# Side-chain chemistry at a minibinder interface with ribosomal protein bS6

This site asks a binder to cover hydrophobic side chains on a β-sheet while accommodating nearby charges of both signs and exposed backbone. The target is small ribosomal subunit protein bS6 from Spirochaetota, and the binder has 89 residues. Nothing here is measured: all structures and effects on binding are computed.

Target sequence: MTKYEMMIVFDEDELAFDQCKEFLYTTLKNSDVKITEEKDMGMKDLAYEINRKKRGHYYLLNIEADSKKLLDVQKLFKISKCVLRYINLNAEE

Starting binder: MEEKEKELLRYEVEDKIRKLDFVIIIYEKGKEYYLYVAVFDKKKKILKEKTYRSKTKNILDVLEFAFGYLDLSKKAFDEALEKLIKKLQ

Predicted complex (target, then binder):
Amino acid sequence: MTKYEMMIVFDEDELAFDQCKEFLYTTLKNSDVKITEEKDMGMKDLAYEINRKKRGHYYLLNIEADSKKLLDVQKLFKISKCVLRYINLNAEE
Amino acid sequence: MEEKEKELLRYEVEDKIRKLDFVIIIYEKGKEYYLYVAVFDKKKKILKEKTYRSKTKNILDVLEFAFGYLDLSKKAFDEALEKLIKKLQ
Repeated sequence: MTKYEMMIVFDEDELAFDQCKEFLYTTLKNSDVKITEEKDMGMKDLAYEINRKKRGHYYLLNIEADSKKLLDVQKLFKISKCVLRYINLNAEE
Repeated sequence: MEEKEKELLRYEVEDKIRKLDFVIIIYEKGKEYYLYVAVFDKKKKILKEKTYRSKTKNILDVLEFAFGYLDLSKKAFDEALEKLIKKLQ
């Protein structure tokens, strides 16, 4: 189990925020990802336009996950209409 | 022949409302990007300090993570990005 910090940017135009969160939690749970901390960062301007969108809902997670299973999560994020962007960084160690 | 750290960005910004100072350093080591973030109070006490490692090919992801993590403005992001681009030239 490796420690990651994951930043997710939701597209609330496609699905309501609560639906996007439910997708997130279900996806992480199905891949045995443990959430140790989370922070709702709110709606923010994107650093650059994605899919002609200029704003997104930022959500930050501290997680513990197996790196191979986390790849499955990322595949699902990539095809999801509610995830504009995601960034995983290895936490220290 | 092992590369030592190559600093790609050093960016400091003050939030006068929260009375905090933020530091972001991005550096390259061993073909990976490293992100250092720190938060200081006005007495220079470290309130938060963290280093992340990234295998991403896209350094913009690292910068965007830092700004999301510290909850900084798009204006600050644009300033930091300009410095980063100049360094990468």

Each step mutates the running best, initially the starting binder. Mutations always refer to the binder.

## The helical face

Step 1. Evaluating F65A with F77W suggests much poorer binding. In the first helix, F65 covers target E5, M7, I87 and L89, while F77 in the second helix rests on target A47. The double mutant yields no reliable complex. Losing the broadly packed F65 ring is a plausible cause, but the two effects cannot be separated.

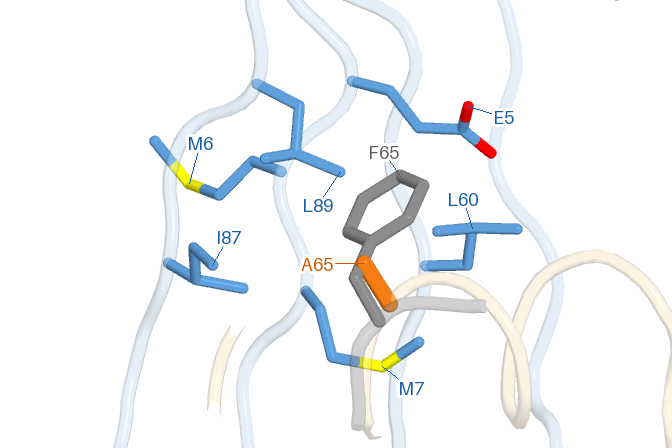
F65A near target E5, M7, I87 and L89, with the old side chain gray, the new one orange and target residues blue. Only one of the repeated predictions is pictured each time, with dashes for its possible hydrogen bonds; the discussion ignores those that don't recur across predictions.

Step 2. Introduced into the first helix, I59V is a large predicted improvement and is carried forward. Neither side chain steadily touches the target. Elsewhere, binder F67 gains packing on target L46 and A47, while binder D61 and E64 lose some packing. The effect may be indirect; the contacts do not explain its size.

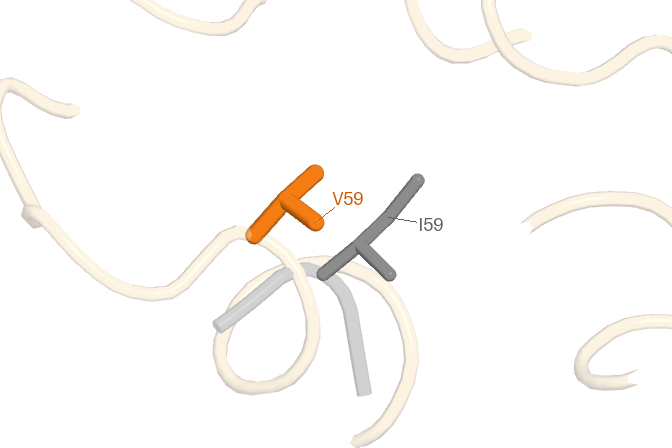
I59V, with no target residue close enough to draw.

Step 3. Against the running best, D61L likely loses on binding. This first-helix aspartate forms a salt bridge with target R85. Leucine instead packs on R85 and target I87, and binder F67 loses its packing on target L46 and A47. Nonpolar contact appears a poor substitute for the charge pair.

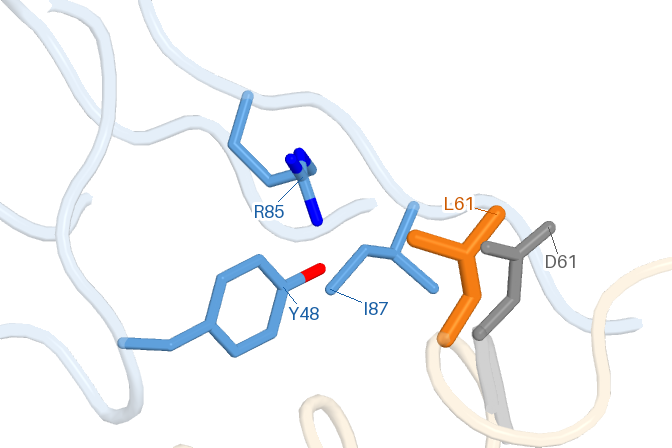
D61L beside target R85 and I87.

## The pairing strand

Step 4. As long as R53L is included, the binder is expected to underperform the running best by a wide margin. In the fourth strand, R53 makes a backbone hydrogen bond with target N90, packs on it and forms a salt bridge with target E92. Leucine retains only the backbone bond, implying that the long, cationic side chain matters.

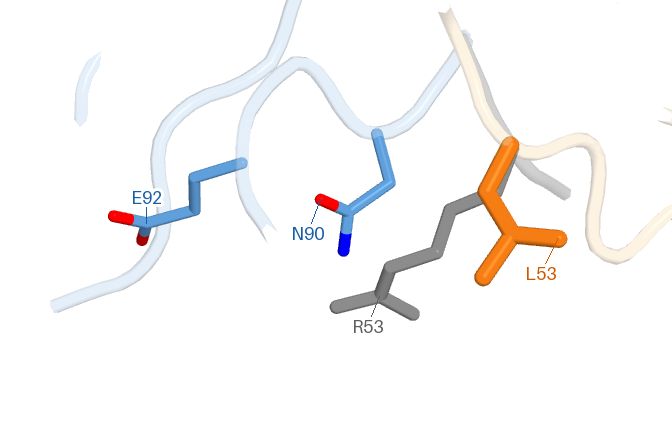
R53L beside target N90 and E92.

Step 5. Modelling T51R suggests better binding, and it joins the running best. Threonine only grazes target N90 and E92, whereas R51 makes a backbone hydrogen bond with E92. Extended strand pairing may explain the gain, since no salt bridge from the new side chain appears.

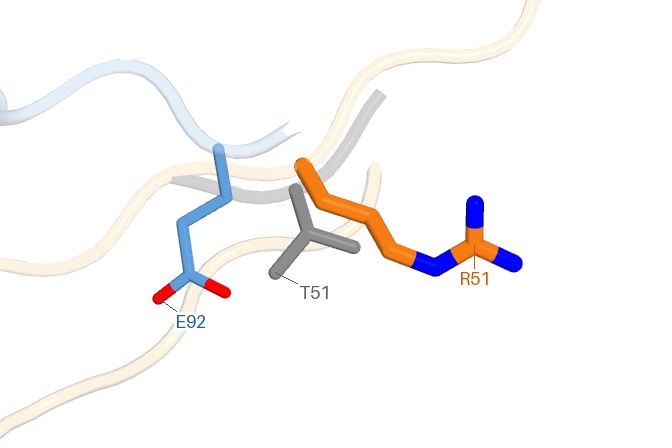
T51R beside target E92.

## Along the first helix

Step 6. Introduced together, E64D and K74Y are a large predicted setback. E64 hydrogen-bonds to and packs on target Y48, and forms a salt bridge with target R85; the shorter aspartate keeps only the bridge. In the second helix, tyrosine packs on target L46 and A47, which K74 scarcely reaches, while binder F67 loses A47. Either mutation could be responsible.

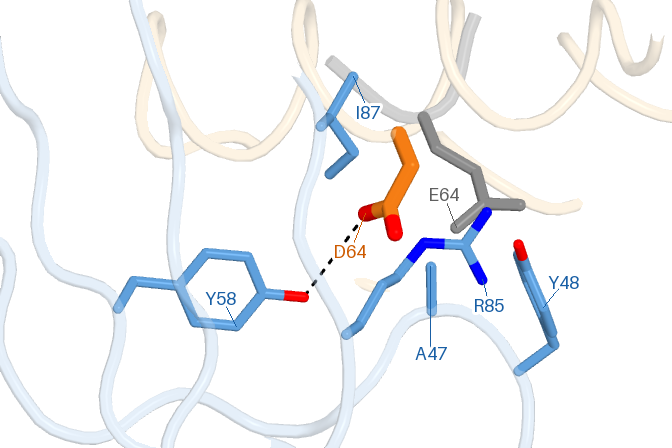
E64D near target Y48, R85 and I87.

Step 7. Against the running best, D61E likely ties on binding and is not retained. Glutamate preserves the salt bridge with target R85 and adds packing on target I87, although binder K50 loses its bridge with target E5. Taken with D61L, this suggests that charge matters more than length here.

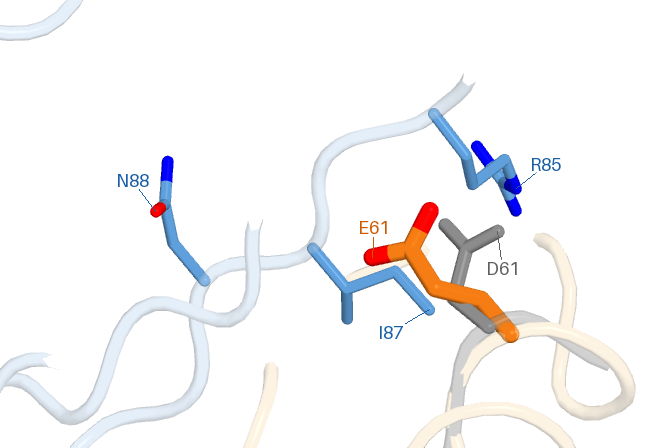
D61E near target R85, I87 and N88.

Step 8. With G68W included, the binder is expected to fall far below the running best. Glycine lies in marginal contact with target M7, M41, K44 and Y58. Tryptophan packs on both methionines and new contacts form along the binder's strand, but the binder loses links to target E5, Y48 and L60. The bulky ring probably shifts the helix out of its close fit.

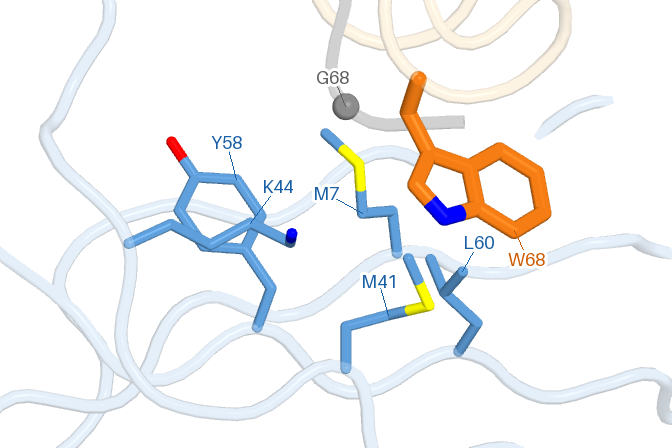
G68W among target M7, M41, K44 and Y58.

Step 9. Evaluating Y69R suggests essentially unchanged binding, so tyrosine stays. Both side chains pack on target L60. Arginine adds a salt bridge with target E5, but binder F65 loses its own L60 contact, and the changes may offset each other.

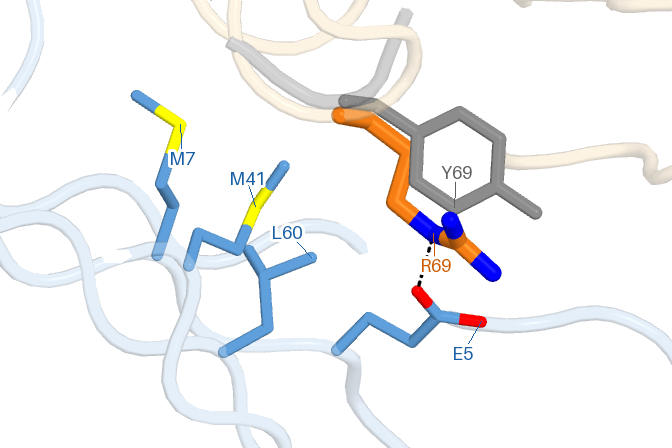
Y69R near target E5 and L60.

## Binder loops and the contact helices

Step 10. Introduced into a binder loop, K31G is predicted to be neutral and is not kept. Neither residue makes lasting contact with the target, consistent with a position outside the interface.

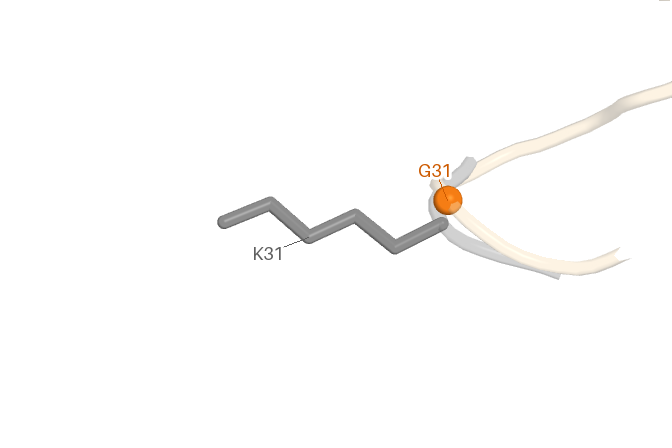
K31G, with no target residue within drawing range.

Step 11. Against the running best, F67K likely ties on binding, and phenylalanine remains. The ring packs on target L46 and A47. Lysine keeps A47 and trades the L46 contact for a hydrogen bond to the target D45 backbone, apparently an even exchange.

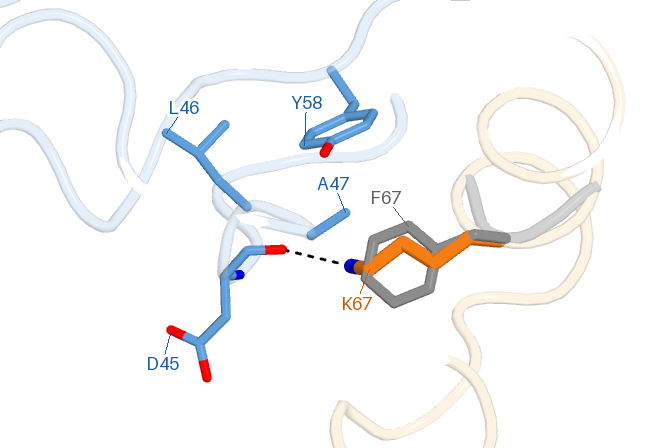
F67K beside target D45, L46 and A47.

Step 12. As long as Y69E is present, the binder is expected to trail the running best substantially. The packing on target L60 disappears, and the new carboxylate sits close to target E5. Binder F67 also loses target A47. Charge repulsion is a reasonable explanation, given that arginine is tolerated here.

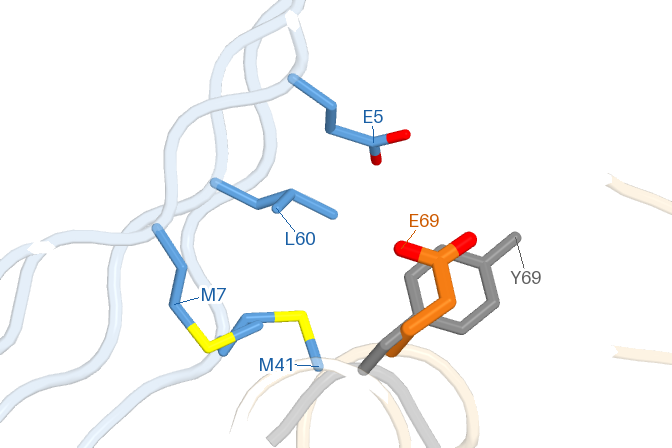
Y69E near target E5 and L60.

Step 13. Modelling F65V with K74H suggests much poorer binding. In the running best, F65 spans target E5, M7, L60, I87 and L89, whereas K74 only brushes target L46 and A47. No dependable complex emerges for the mutant. Suspicion again falls on shrinking F65, although neither step isolates that change.

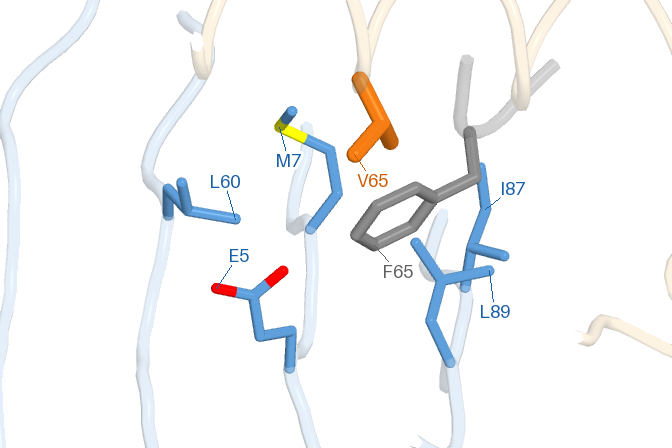
F65V near target M7, L60, I87 and L89.

## The target loop and adjoining sheet

Step 14. Introduced together, I46L and F67Y are a predicted improvement, and both are carried forward. Binder position 46, in a loop, makes no steady contact before or after. Y67 extends the ring's packing from target L46 and A47 to K44 and D45, and hydrogen-bonds to the D45 backbone. Binder L72 gains a backbone hydrogen bond to target K44, and binder K74 packs on A47. These contacts point toward tyrosine, but a contribution from I46L cannot be excluded.

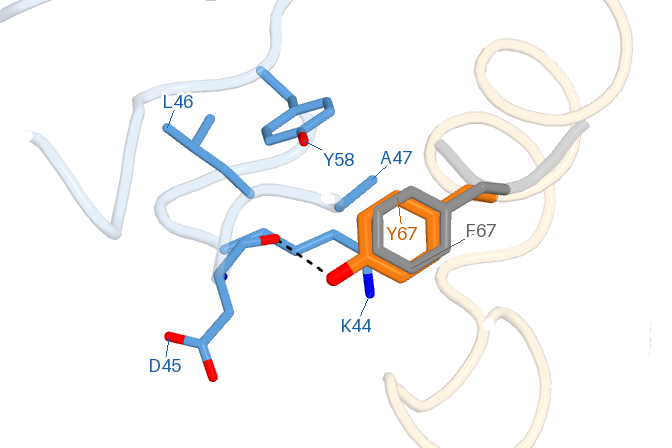
F67Y beside target K44, D45, L46 and A47.

Step 15. Against the running best, E64F likely loses on binding. Phenylalanine packs on target A47, Y48 and R85, but cannot reproduce glutamate's hydrogen bond to Y48 or salt bridge with R85. The bridge from binder D61 to R85 also disappears, so the loss may reflect leaving that arginine without an acidic partner.

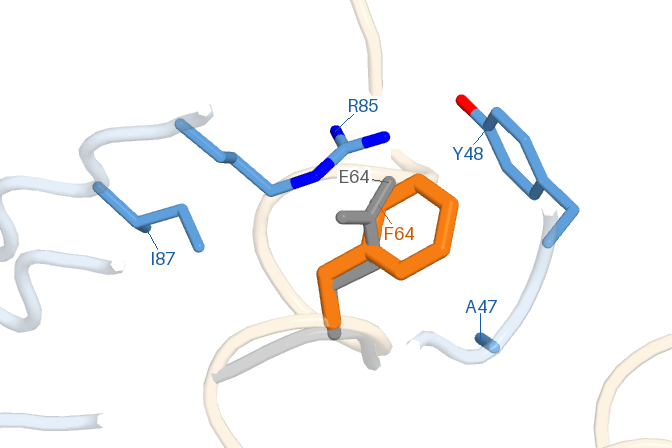
E64F near target A47, Y48 and R85.

Step 16. With Y67Q included, the binder is expected to underperform the running best. Glutamine packs only on target A47, giving up K44, D45, L46 and the backbone hydrogen bond. Binder D71 gains packing on K44, but binder L72 and K74 lose their links to K44 and A47. The tyrosine ring may help hold this whole region together.

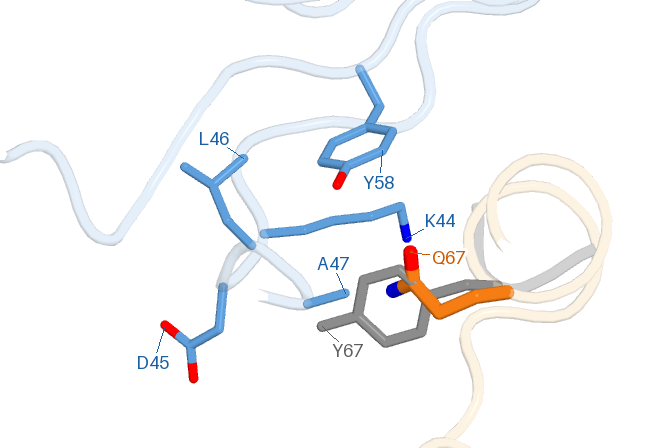
Y67Q near target K44, D45, L46 and A47.

Step 17. Evaluating Y67R suggests poorer binding. Arginine retains the hydrogen bond to the target D45 backbone and packing on A47, and adds a hydrogen bond to target Y58. The broader packing is lost, as are the same L72 and K74 contacts. As with lysine earlier, hydrogen bonding without the ring appears to offer no advantage.

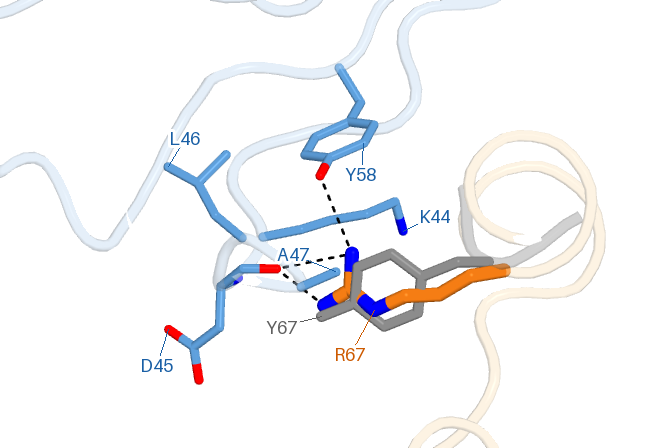
Y67R near target D45, A47 and Y58.

Step 18. Introduced into this binder, Y69M is predicted to be neutral and is not adopted. Methionine packs on target L60 as tyrosine does, and binder E64 gains packing on target A47 and R85. An aromatic ring seems dispensable at this position.

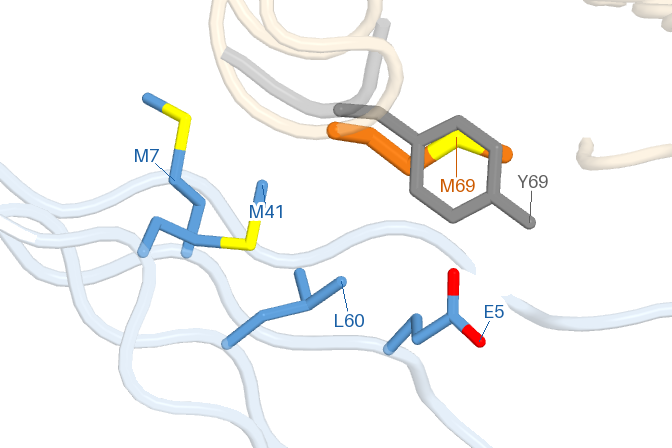
Y69M near target M7, M41 and L60.

## The interface as a whole

The best design overall is that of step 14, carrying I46L, T51R, I59V and F67Y. Its interface is modelled with confidence, and its predicted binding is far better than that of the starting binder.

Final binder: MEEKEKELLRYEVEDKIRKLDFVIIIYEKGKEYYLYVAVFDKKKKLLKEKRYRSKTKNVLDVLEFAYGYLDLSKKAFDEALEKLIKKLQ

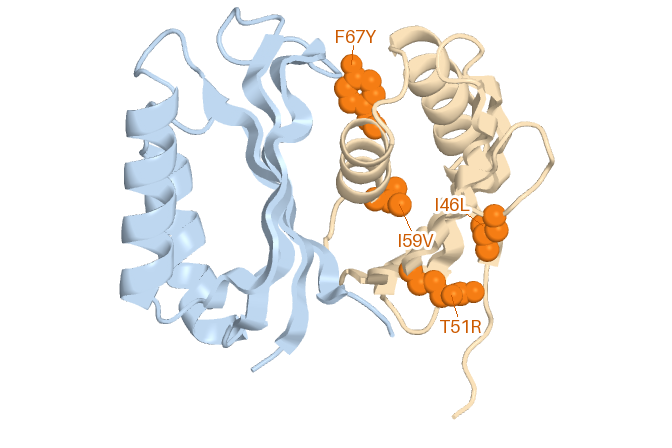
The final complex, with the target pale blue, the binder pale orange and side chains that differ from the start as orange spheres.

The predictions favor a binder strand that pairs with target N90 and E92, using arginine at 51 and 53, alongside a helix lying close against the sheet. On that helix they favor F65 over the hydrophobic patch, although its replacements are tested only in pairs, and glycine at 68. Target R85 is best met by either acid at 61 and by glutamate at 64, which also reaches target Y48.

At binder position 67, the predictions favor tyrosine, which combines broad loop packing with a backbone hydrogen bond. Position 69 accepts tyrosine, methionine or arginine, all of which reach target L60, and valine is preferred to isoleucine at 59 despite making no steady contact. The changes to avoid are tryptophan at 68, an acid at 69 beside target E5, and hydrophobic replacements for the charged partners of target R85 and E92.